Antibody swaps against an acyl carrier protein from Lachnospiraceae

Target acyl carrier protein: MCNLEKYDEIFVDVFSIEEKNLNENIVRGAVKDWDSLGHVKLITTIEDVFNIMFDTEDILEFDSYDKGKEILKKYNITV

Starting Fv, numbered sequentially along each chain: VH: DVQLQESGPGLVKPSQSLSLTCSVTGYEGDSFLLANWIRQFPGNKLEWMGYIMYFIGPSYNPSLKNRVSITRDTSKNQFFLKLNSVTAEDTARYYCTRRGTPFDYWGQGTLVTVSA VL: DIVMTQSQKFMSTSVGDRVSITCKASQNVFFSRAWYQQKPGQSPKLLIYSASDRATGVPDRFTGSGSGTDFTLTINNMKSEDLADYFCQQSSITRKTFGAGTKLELK

Computed backbone of the complex, before any changes:
């Protein structure tokens, strides 16, 4: 699977969002299950899937689908 | 270089609690905010016990039925495992772990024997 | 709970062989699937993560494959240093479970 497919499947699995609805509107505060527990699930799943370790700043700033793509570039992951 | 070191008592009596410390050295950033506790039983079976992130509370293996507590001391860069009401079946080698680039991080593990 | 089953506890092999170690999950797992190697007296070591990606420093003779509930670790051109226990793992969301392990032995 390519990186984008992995990234998208994480969001689908963690938040129960249809893949076709993954876009710039997927932001924290607009997604029902993106509470503190959902955030932990998202972050730890991404770290496991891409074998990376986020800095604290990146964990805190990861507040949208699109922002997550930008953050992953720091870790040499292009999605 | 980053190292994880488990420490604590090697012998614990039944019905008491075991308490272990994971000390992280050689790490300069905040991204070492998550650690897992994994134990390995006689016979080599591995069991994930839970993890903690610094600002988001712990998540535990449900099979441990609230016997487990995982905490962190930010001032010492340490993670702690407490397991209550132990029995001989809790005899195992206990590891603290974290995945990360460039390495998968595991301590050497510490053996805890539960015996009267 | 997701049960990871490694049906062969022991596998006999020879240096140079192609070896396949299998693992079956009790339900579809997300692609957070991993393989670990453990040699006597050592901590487990990550070999394969995300189903098929090799961890840093892992030789290319190790490959991960499979889909759905069935996964395979393949060792091409087995070497004496590859004699170890091998564990599959899944990390569905925040829960992690391991197979019971497969010990690779010389014939």
């Amino acid at each position: 699977m390519c990186n984008l497919e992995k990234y998208d499947e994480i969001f689908v699995d963690v938040f129960s969002i249809e893949e076709k609805n993954l876009n710039e509107n997927i932001v924290r505060g607009a997604v029902k299950d993106w509470d503190s527990l959902g955030h932990v699930k998202l972050i730890t799943t991404i770290e496991d899937v891409f074998n990376i370790m986020f800095d604290t700043e990146d964990i805190l700033e990861f507040d949208s689908y699109d922002k997550g793509k930008e953050i992953l570039k720091k870790y040499n992951i292009t999605v | 270089d980053v190292q994880l070191q488990e420490s604590g008592p090697g012998l614990v009596k039944p019905s008491q609690s075991l308490s272990l410390t994971c000390s992280v050295t050689g790490y300069e950033g905040d991204s070492f905010l998550l650690a897992n506790w994994i134990r390995q039983f006689p016979g080599n079976k591995l069991e994930w016990m839970g993890y903690i992130m610094y600002f988001i509370g712990p998540s535990y293996n449900p099979s441990l039925k609230n016997r487990v507590s995982i905490t962190r001391d930010t001032s010492k860069n340490q993670f702690f495992l407490k397991l209550n009401s132990v029995t001989a079946e809790d005899t195992a080698r206990y590891y603290c772990t974290r995945r990360g680039t460039p390495f998968d991080y595991w301590g050497q593990g510490t053996l805890v024997t539960v015996s009267a | 709970d997701i049960v990871m089953t490694q049906s062969q506890k022991f596998m006999s092999t020879s240096v140079g062989d192609r070896v396949s170690i299998t693992c079956k999950a009790s339900q579809n797992v997300f692609f957070s699937r991993a393989w670990y190697q453990q040699k006597p007296g050592q901590s487990p070591k990550l070999l394969i993560y995300s189903a098929s990606d090799r961890a840093t420093g892992v030789p290319d003779r190790f490959t991960g494959s499979g889909s759905g509930t069935d996964f395979t670790l393949t060792i091409n051109n087995m070497k004496s240093e590859d004699l170890a226990d091998y564990f599959c793992q899944q990390s569905s969301i925040t829960r992690k479970t391991f197979g019971a392990g497969t010990k690779l032995e010389l014939k």

All structures and binding outcomes here are computational estimates, and none has been measured.

Problem: Trial 1 makes the swap VL S92→R in CDR-L3. How does it compare with its parent, the best design so far?

Solution: It comes out behind in the prediction. S92 has no steady contact with the target, and the arginine variant cannot be placed with confidence, so the contacts offer no explanation. The starting design remains the parent.

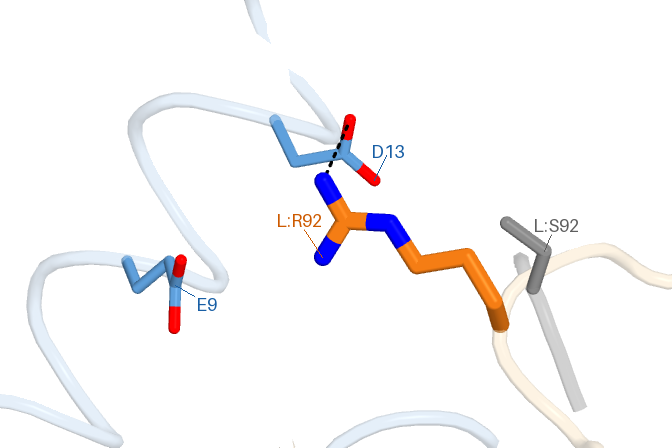
VL S92→R near target E9 and D13, with the old side chain gray, the new one orange and target residues blue. Here and below, any dashes link polar atoms that lie close in one sampled model; the text follows the consensus of the predictions, so the two can differ.

Problem: Trial 2 combines VH F32→S/F55→D/T101→G, one swap in each VH CDR. What happens?

Solution: Computed binding goes down, and the swaps are dropped. In the parent, F32 rests on target M53, F55 covers target T56, I59 and L60, and T101 hydrogen bonds to the backbone of target N51. The variant has no reliable pose, and no single swap can be blamed.

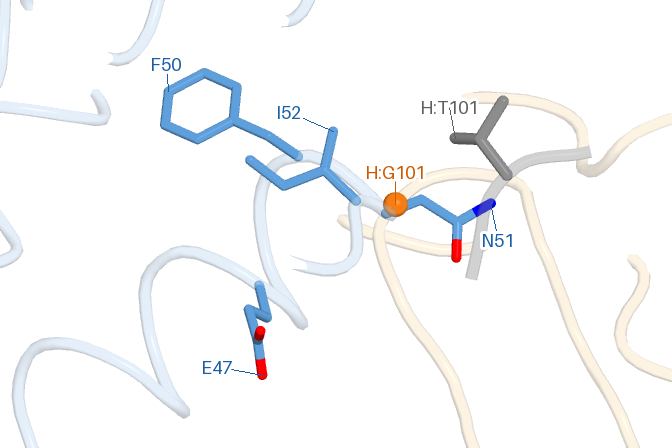
VH T101→G, laid onto the parent's pose, with target E47, F50, N51 and I52.

Problem: Trial 3 pairs VH M53→L/F55→D in CDR-H2 with VL S32→R in CDR-L1. How does it fare?

Solution: It comes out far ahead in the prediction and becomes the parent. VL S32 only grazes target T45 and V49, whereas arginine lies against both and forms salt bridges with target E9 and D13. At VH 53, methionine contacts target I43 and I59, while leucine settles on V40, I43 and T44. VH D55 gives up the phenylalanine's contacts. Reaching the acidic pair plausibly helps, but the three swaps share the credit.

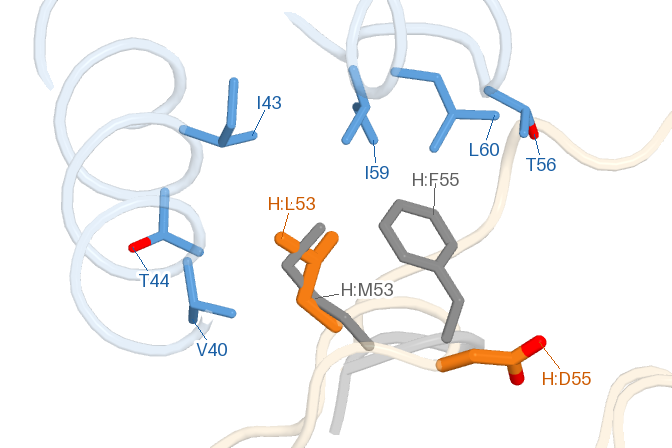
VH M53→L/F55→D with target V40, I43, T44, T56, I59 and L60.

Problem: Trial 4 tries VH Y27→F/R99→Y with VL I93→G, in CDR-H1, CDR-H3 and CDR-L3. Which way does the prediction move?

Solution: Computed binding goes down sharply, so the parent stays. VH Y99 still touches target D48 but loses the arginine's salt bridge and its hydrogen bond to that residue's backbone. VL G93 abandons the isoleucine's packing on target D13, V14 and K41, and VH F27 loses a faint touch on target M53. The first two losses look more costly, though neither is tested alone.

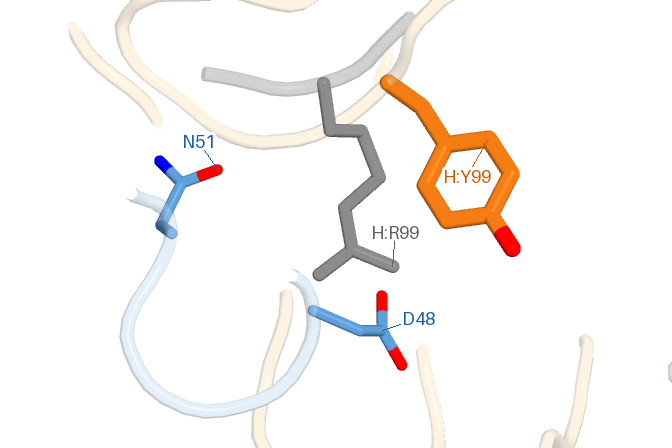
VH R99→Y with target D48 and N51.

Problem: Trial 5 is VH D30→T, in CDR-H1. Does it matter?

Solution: Computed binding is about level, and the parent is kept. D30 hydrogen bonds to target T56 through both backbone and side chain, while threonine merely brushes it. Those bonds seem to add little, perhaps because water can replace them.

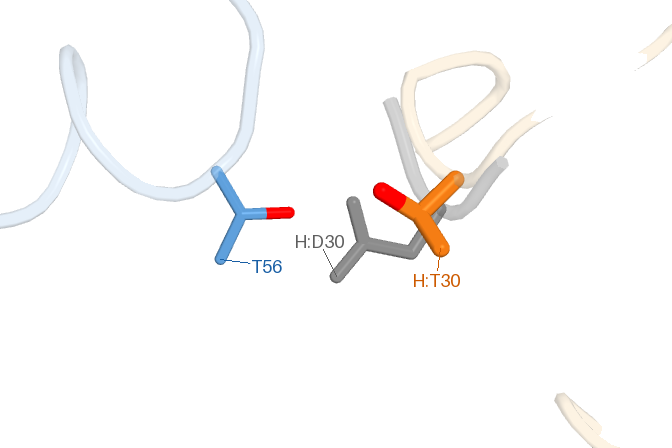
VH D30→T with target T56.

Problem: Trial 6 tests VH F32→S alone. What is the result?

Solution: The variant is less likely to bind, by the model, and is set aside. The phenylalanine ring lies against M53 in a target loop, and serine makes no lasting contact. Methionine's flexible, nonpolar side chain suits an aromatic partner, so the lost packing is the likely cost.

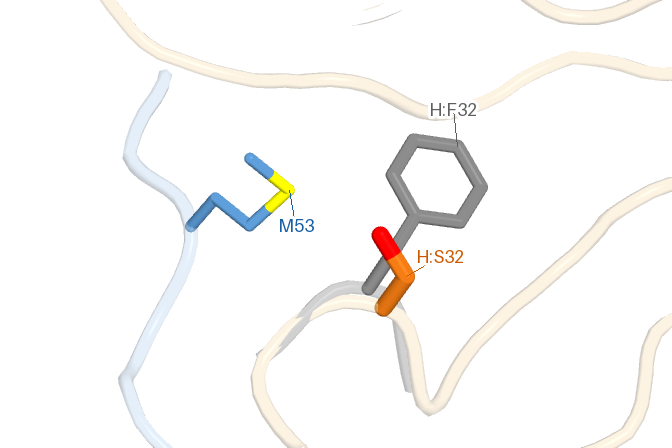
VH F32→S with target M53.

Problem: Trial 7 makes VL F30→K, in CDR-L1. How does lysine compare?

Solution: Computed binding goes up, and K30 is carried forward. In this parent F30 has no steady contact, whereas lysine forms a salt bridge with E9 on a target helix. A positive charge apparently suits this acidic patch better than an idle ring, even though VH T101 loses a backbone hydrogen bond to target N51.

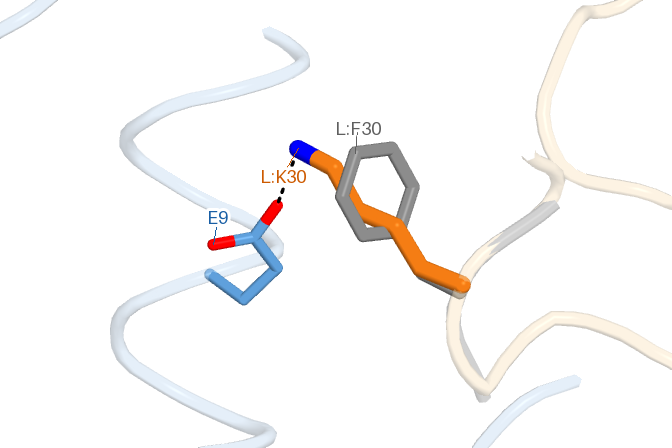
VL F30→K with target E9.

Problem: Trial 8 combines VH L33→T/Y54→A/R99→N across the VH CDRs. What follows?

Solution: It falls behind in the prediction and is not kept. T33 retains the leucine's contact with target T56 and adds I59, while A54 loses a marginal touch on target L60. N99 trades the arginine's packing on target D48 for a hydrogen bond to the backbone of target E47. Removing a positive charge beside these acids may hurt, as in trial 4, but other swaps accompany it both times.

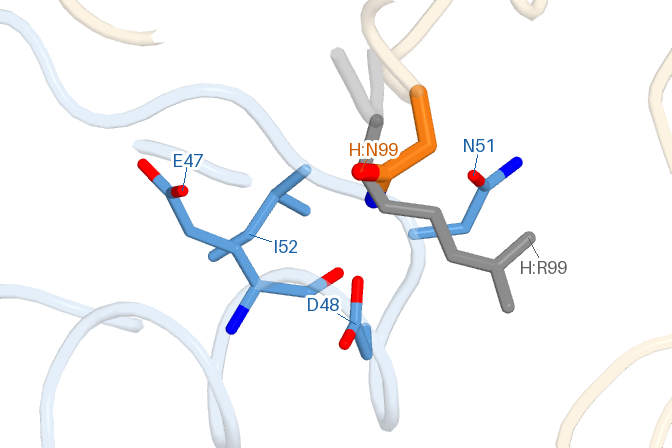
VH R99→N with target E47, D48, N51 and I52.

Problem: Trial 9 is VH R98→N, in CDR-H3. What does the model make of it?

Solution: Computed binding goes down, so R98 stays. Arginine forms a salt bridge with target E47 and packs against target M53. The shorter, neutral asparagine only skims M53, and neighboring VH R99 slips off target D48. Both charge and reach probably matter here.

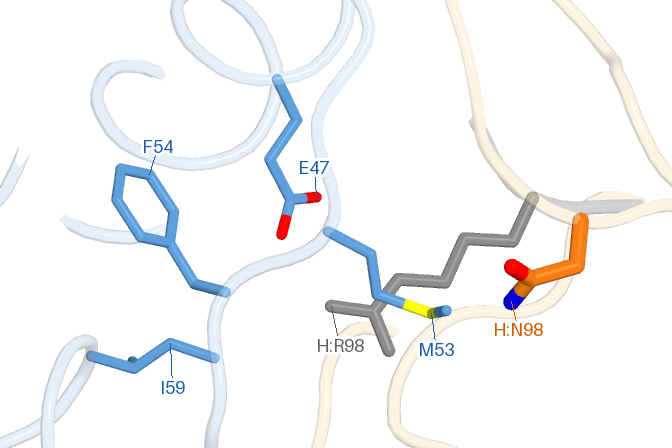
VH R98→N with target E47, M53, F54 and I59.

Problem: Trial 10 makes VL A55→Y, in CDR-L2. How does it do?

Solution: It is far less likely to bind, by the model, and the parent stands. Alanine has no steady contact, and tyrosine gains one with target N51. Although CDR-H3 adds contacts with target D48, VH F32 leaves target M53, and VH Y51 loses its packing and hydrogen bond with target T44. The bulky ring seems to shift the fit at the expense of more useful contacts.

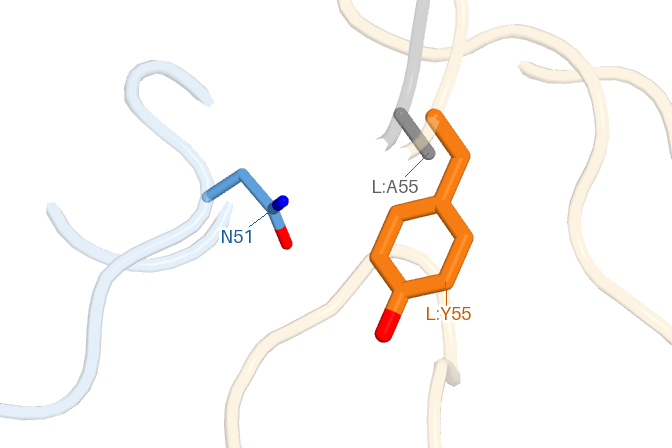
VL A55→Y with target N51.

Problem: Trial 11 joins VH F32→S/G57→Y to VL S52→E, the latter two in CDR-H2 and CDR-L2. Where does it land?

Solution: It lands behind in the prediction and is dropped. VH S32 loses the packing on target M53 and only grazes target F54, D55, T56 and I59. VH Y57 covers target S36 and V40, where glycine scarcely reaches V40, but VH I56 loses those same contacts. VL 52 has no steady contact either way. Given trial 6, F32→S is the natural suspect.

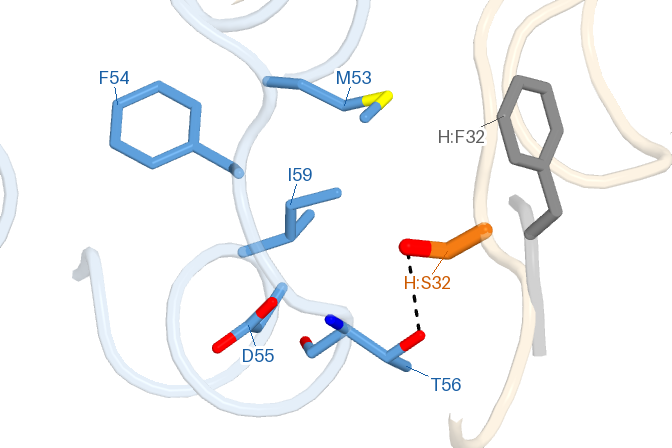
VH F32→S with target M53, F54, D55, T56 and I59.

Problem: Trial 12 combines VH G57→Y/T101→G with VL R32→Y. What is the outcome?

Solution: It is more likely to bind, by the model, and becomes the parent. VL Y32 replaces the arginine's salt bridge to target D13 with a hydrogen bond, and extends its packing from target V49 to D13 and T45. Nearby, VL S50 gains hydrogen bonds to target K6. VH Y57 again covers target S36 and V40, and VH G101 takes over the threonine's bonding to target N51 using only its backbone. Some VH contacts with target I43 and T44 disappear, and the gain cannot be assigned to one swap.

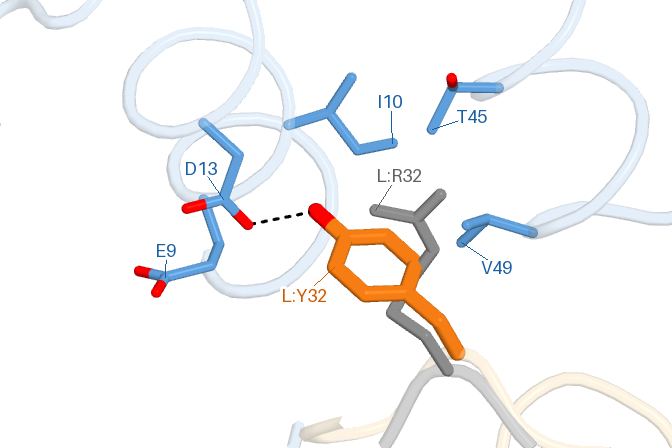
VL R32→Y with target E9, I10, D13, T45 and V49.

Problem: Trial 13 is VH G100→N, in CDR-H3. What changes?

Solution: Computed binding goes down, and glycine is retained. G100 lightly touches target N51, I52 and M53. Asparagine packs on M53, and VH R99 regains its salt bridge with target D48, so the contacts do not explain the decline. The loop may need glycine's flexibility.

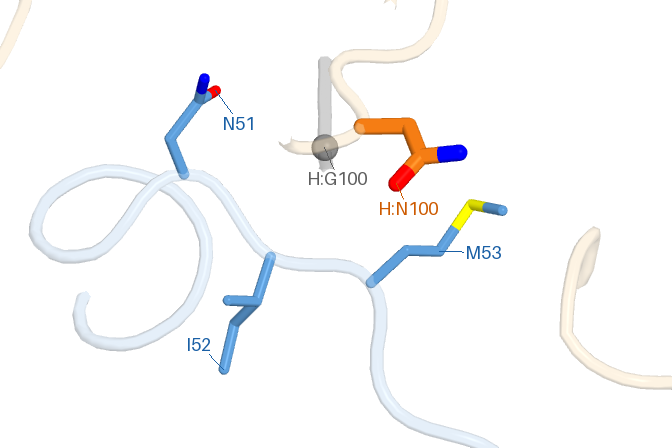
VH G100→N with target N51, I52 and M53.

Problem: Trial 14 removes a hydroxyl with VH Y57→F. Does the prediction respond?

Solution: The two are about even in the prediction, and Y57 stays. Both rings sit on target S36 and V40, which suggests that the hydroxyl contributes little here.

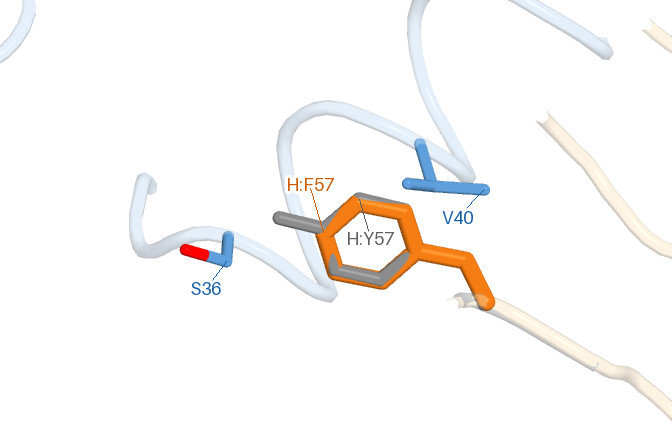
VH Y57→F with target S36 and V40.

Problem: Trial 15 removes a hydroxyl with VL Y32→F. How does this one compare?

Solution: It comes out behind in the prediction, so tyrosine is kept. Phenylalanine still packs on target D13, T45 and V49 and adds E9 and I10, but it cannot hydrogen bond to D13. VL S50 also loses its contacts with target K6 and V49. This position appears to favor a polar tip that reaches D13, which both tyrosine and arginine supply.

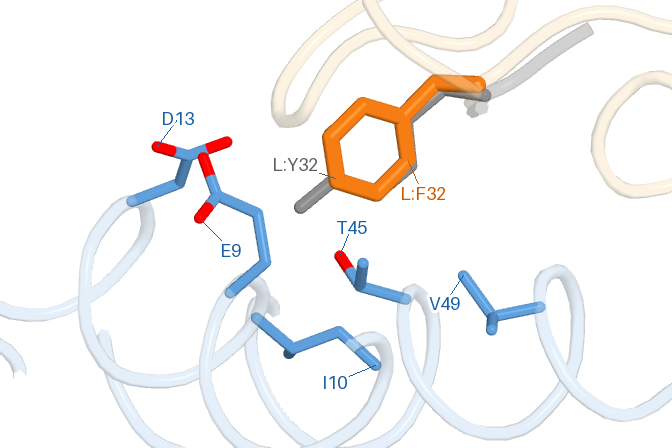
VL Y32→F with target E9, I10, D13, T45 and V49.

The best design is the one from trial 12, with VH M53→L/F55→D/G57→Y/T101→G and VL F30→K/S32→Y relative to the start. It comes out far ahead of the start in the prediction, with a confidently modelled interface.

Final Fv: VH: DVQLQESGPGLVKPSQSLSLTCSVTGYEGDSFLLANWIRQFPGNKLEWMGYILYDIYPSYNPSLKNRVSITRDTSKNQFFLKLNSVTAEDTARYYCTRRGGPFDYWGQGTLVTVSA VL: DIVMTQSQKFMSTSVGDRVSITCKASQNVKFYRAWYQQKPGQSPKLLIYSASDRATGVPDRFTGSGSGTDFTLTINNMKSEDLADYFCQQSSITRKTFGAGTKLELK

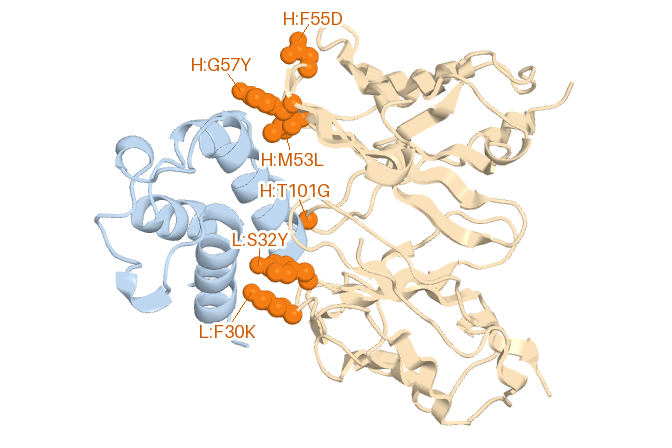
The final complex, with the target pale blue, the binder pale orange and side chains that differ from the start as orange spheres.

Against this target, the predictions favor long, positive side chains facing the acidic helix residues: VL K30 at target E9 and D13, and VH R98 at target E47. VH R99 and VL K96 meet target D48, though neither is tested alone. The predictions also favor an aromatic ring at VH 32 against target M53, and tyrosine over phenylalanine at VL 32, where it packs on target T45 and V49 and bonds to D13. Either ring serves at VH 57 over target S36 and V40, and VH 30 tolerates threonine.

The swaps to avoid, by the model, are those that shorten VH F32 or R98, strip the hydroxyl from VL Y32, or enlarge the small residues tested at VL 55, VL 92 and VH 100. A new contact is no guarantee of better predicted binding, especially when established ones are lost with it.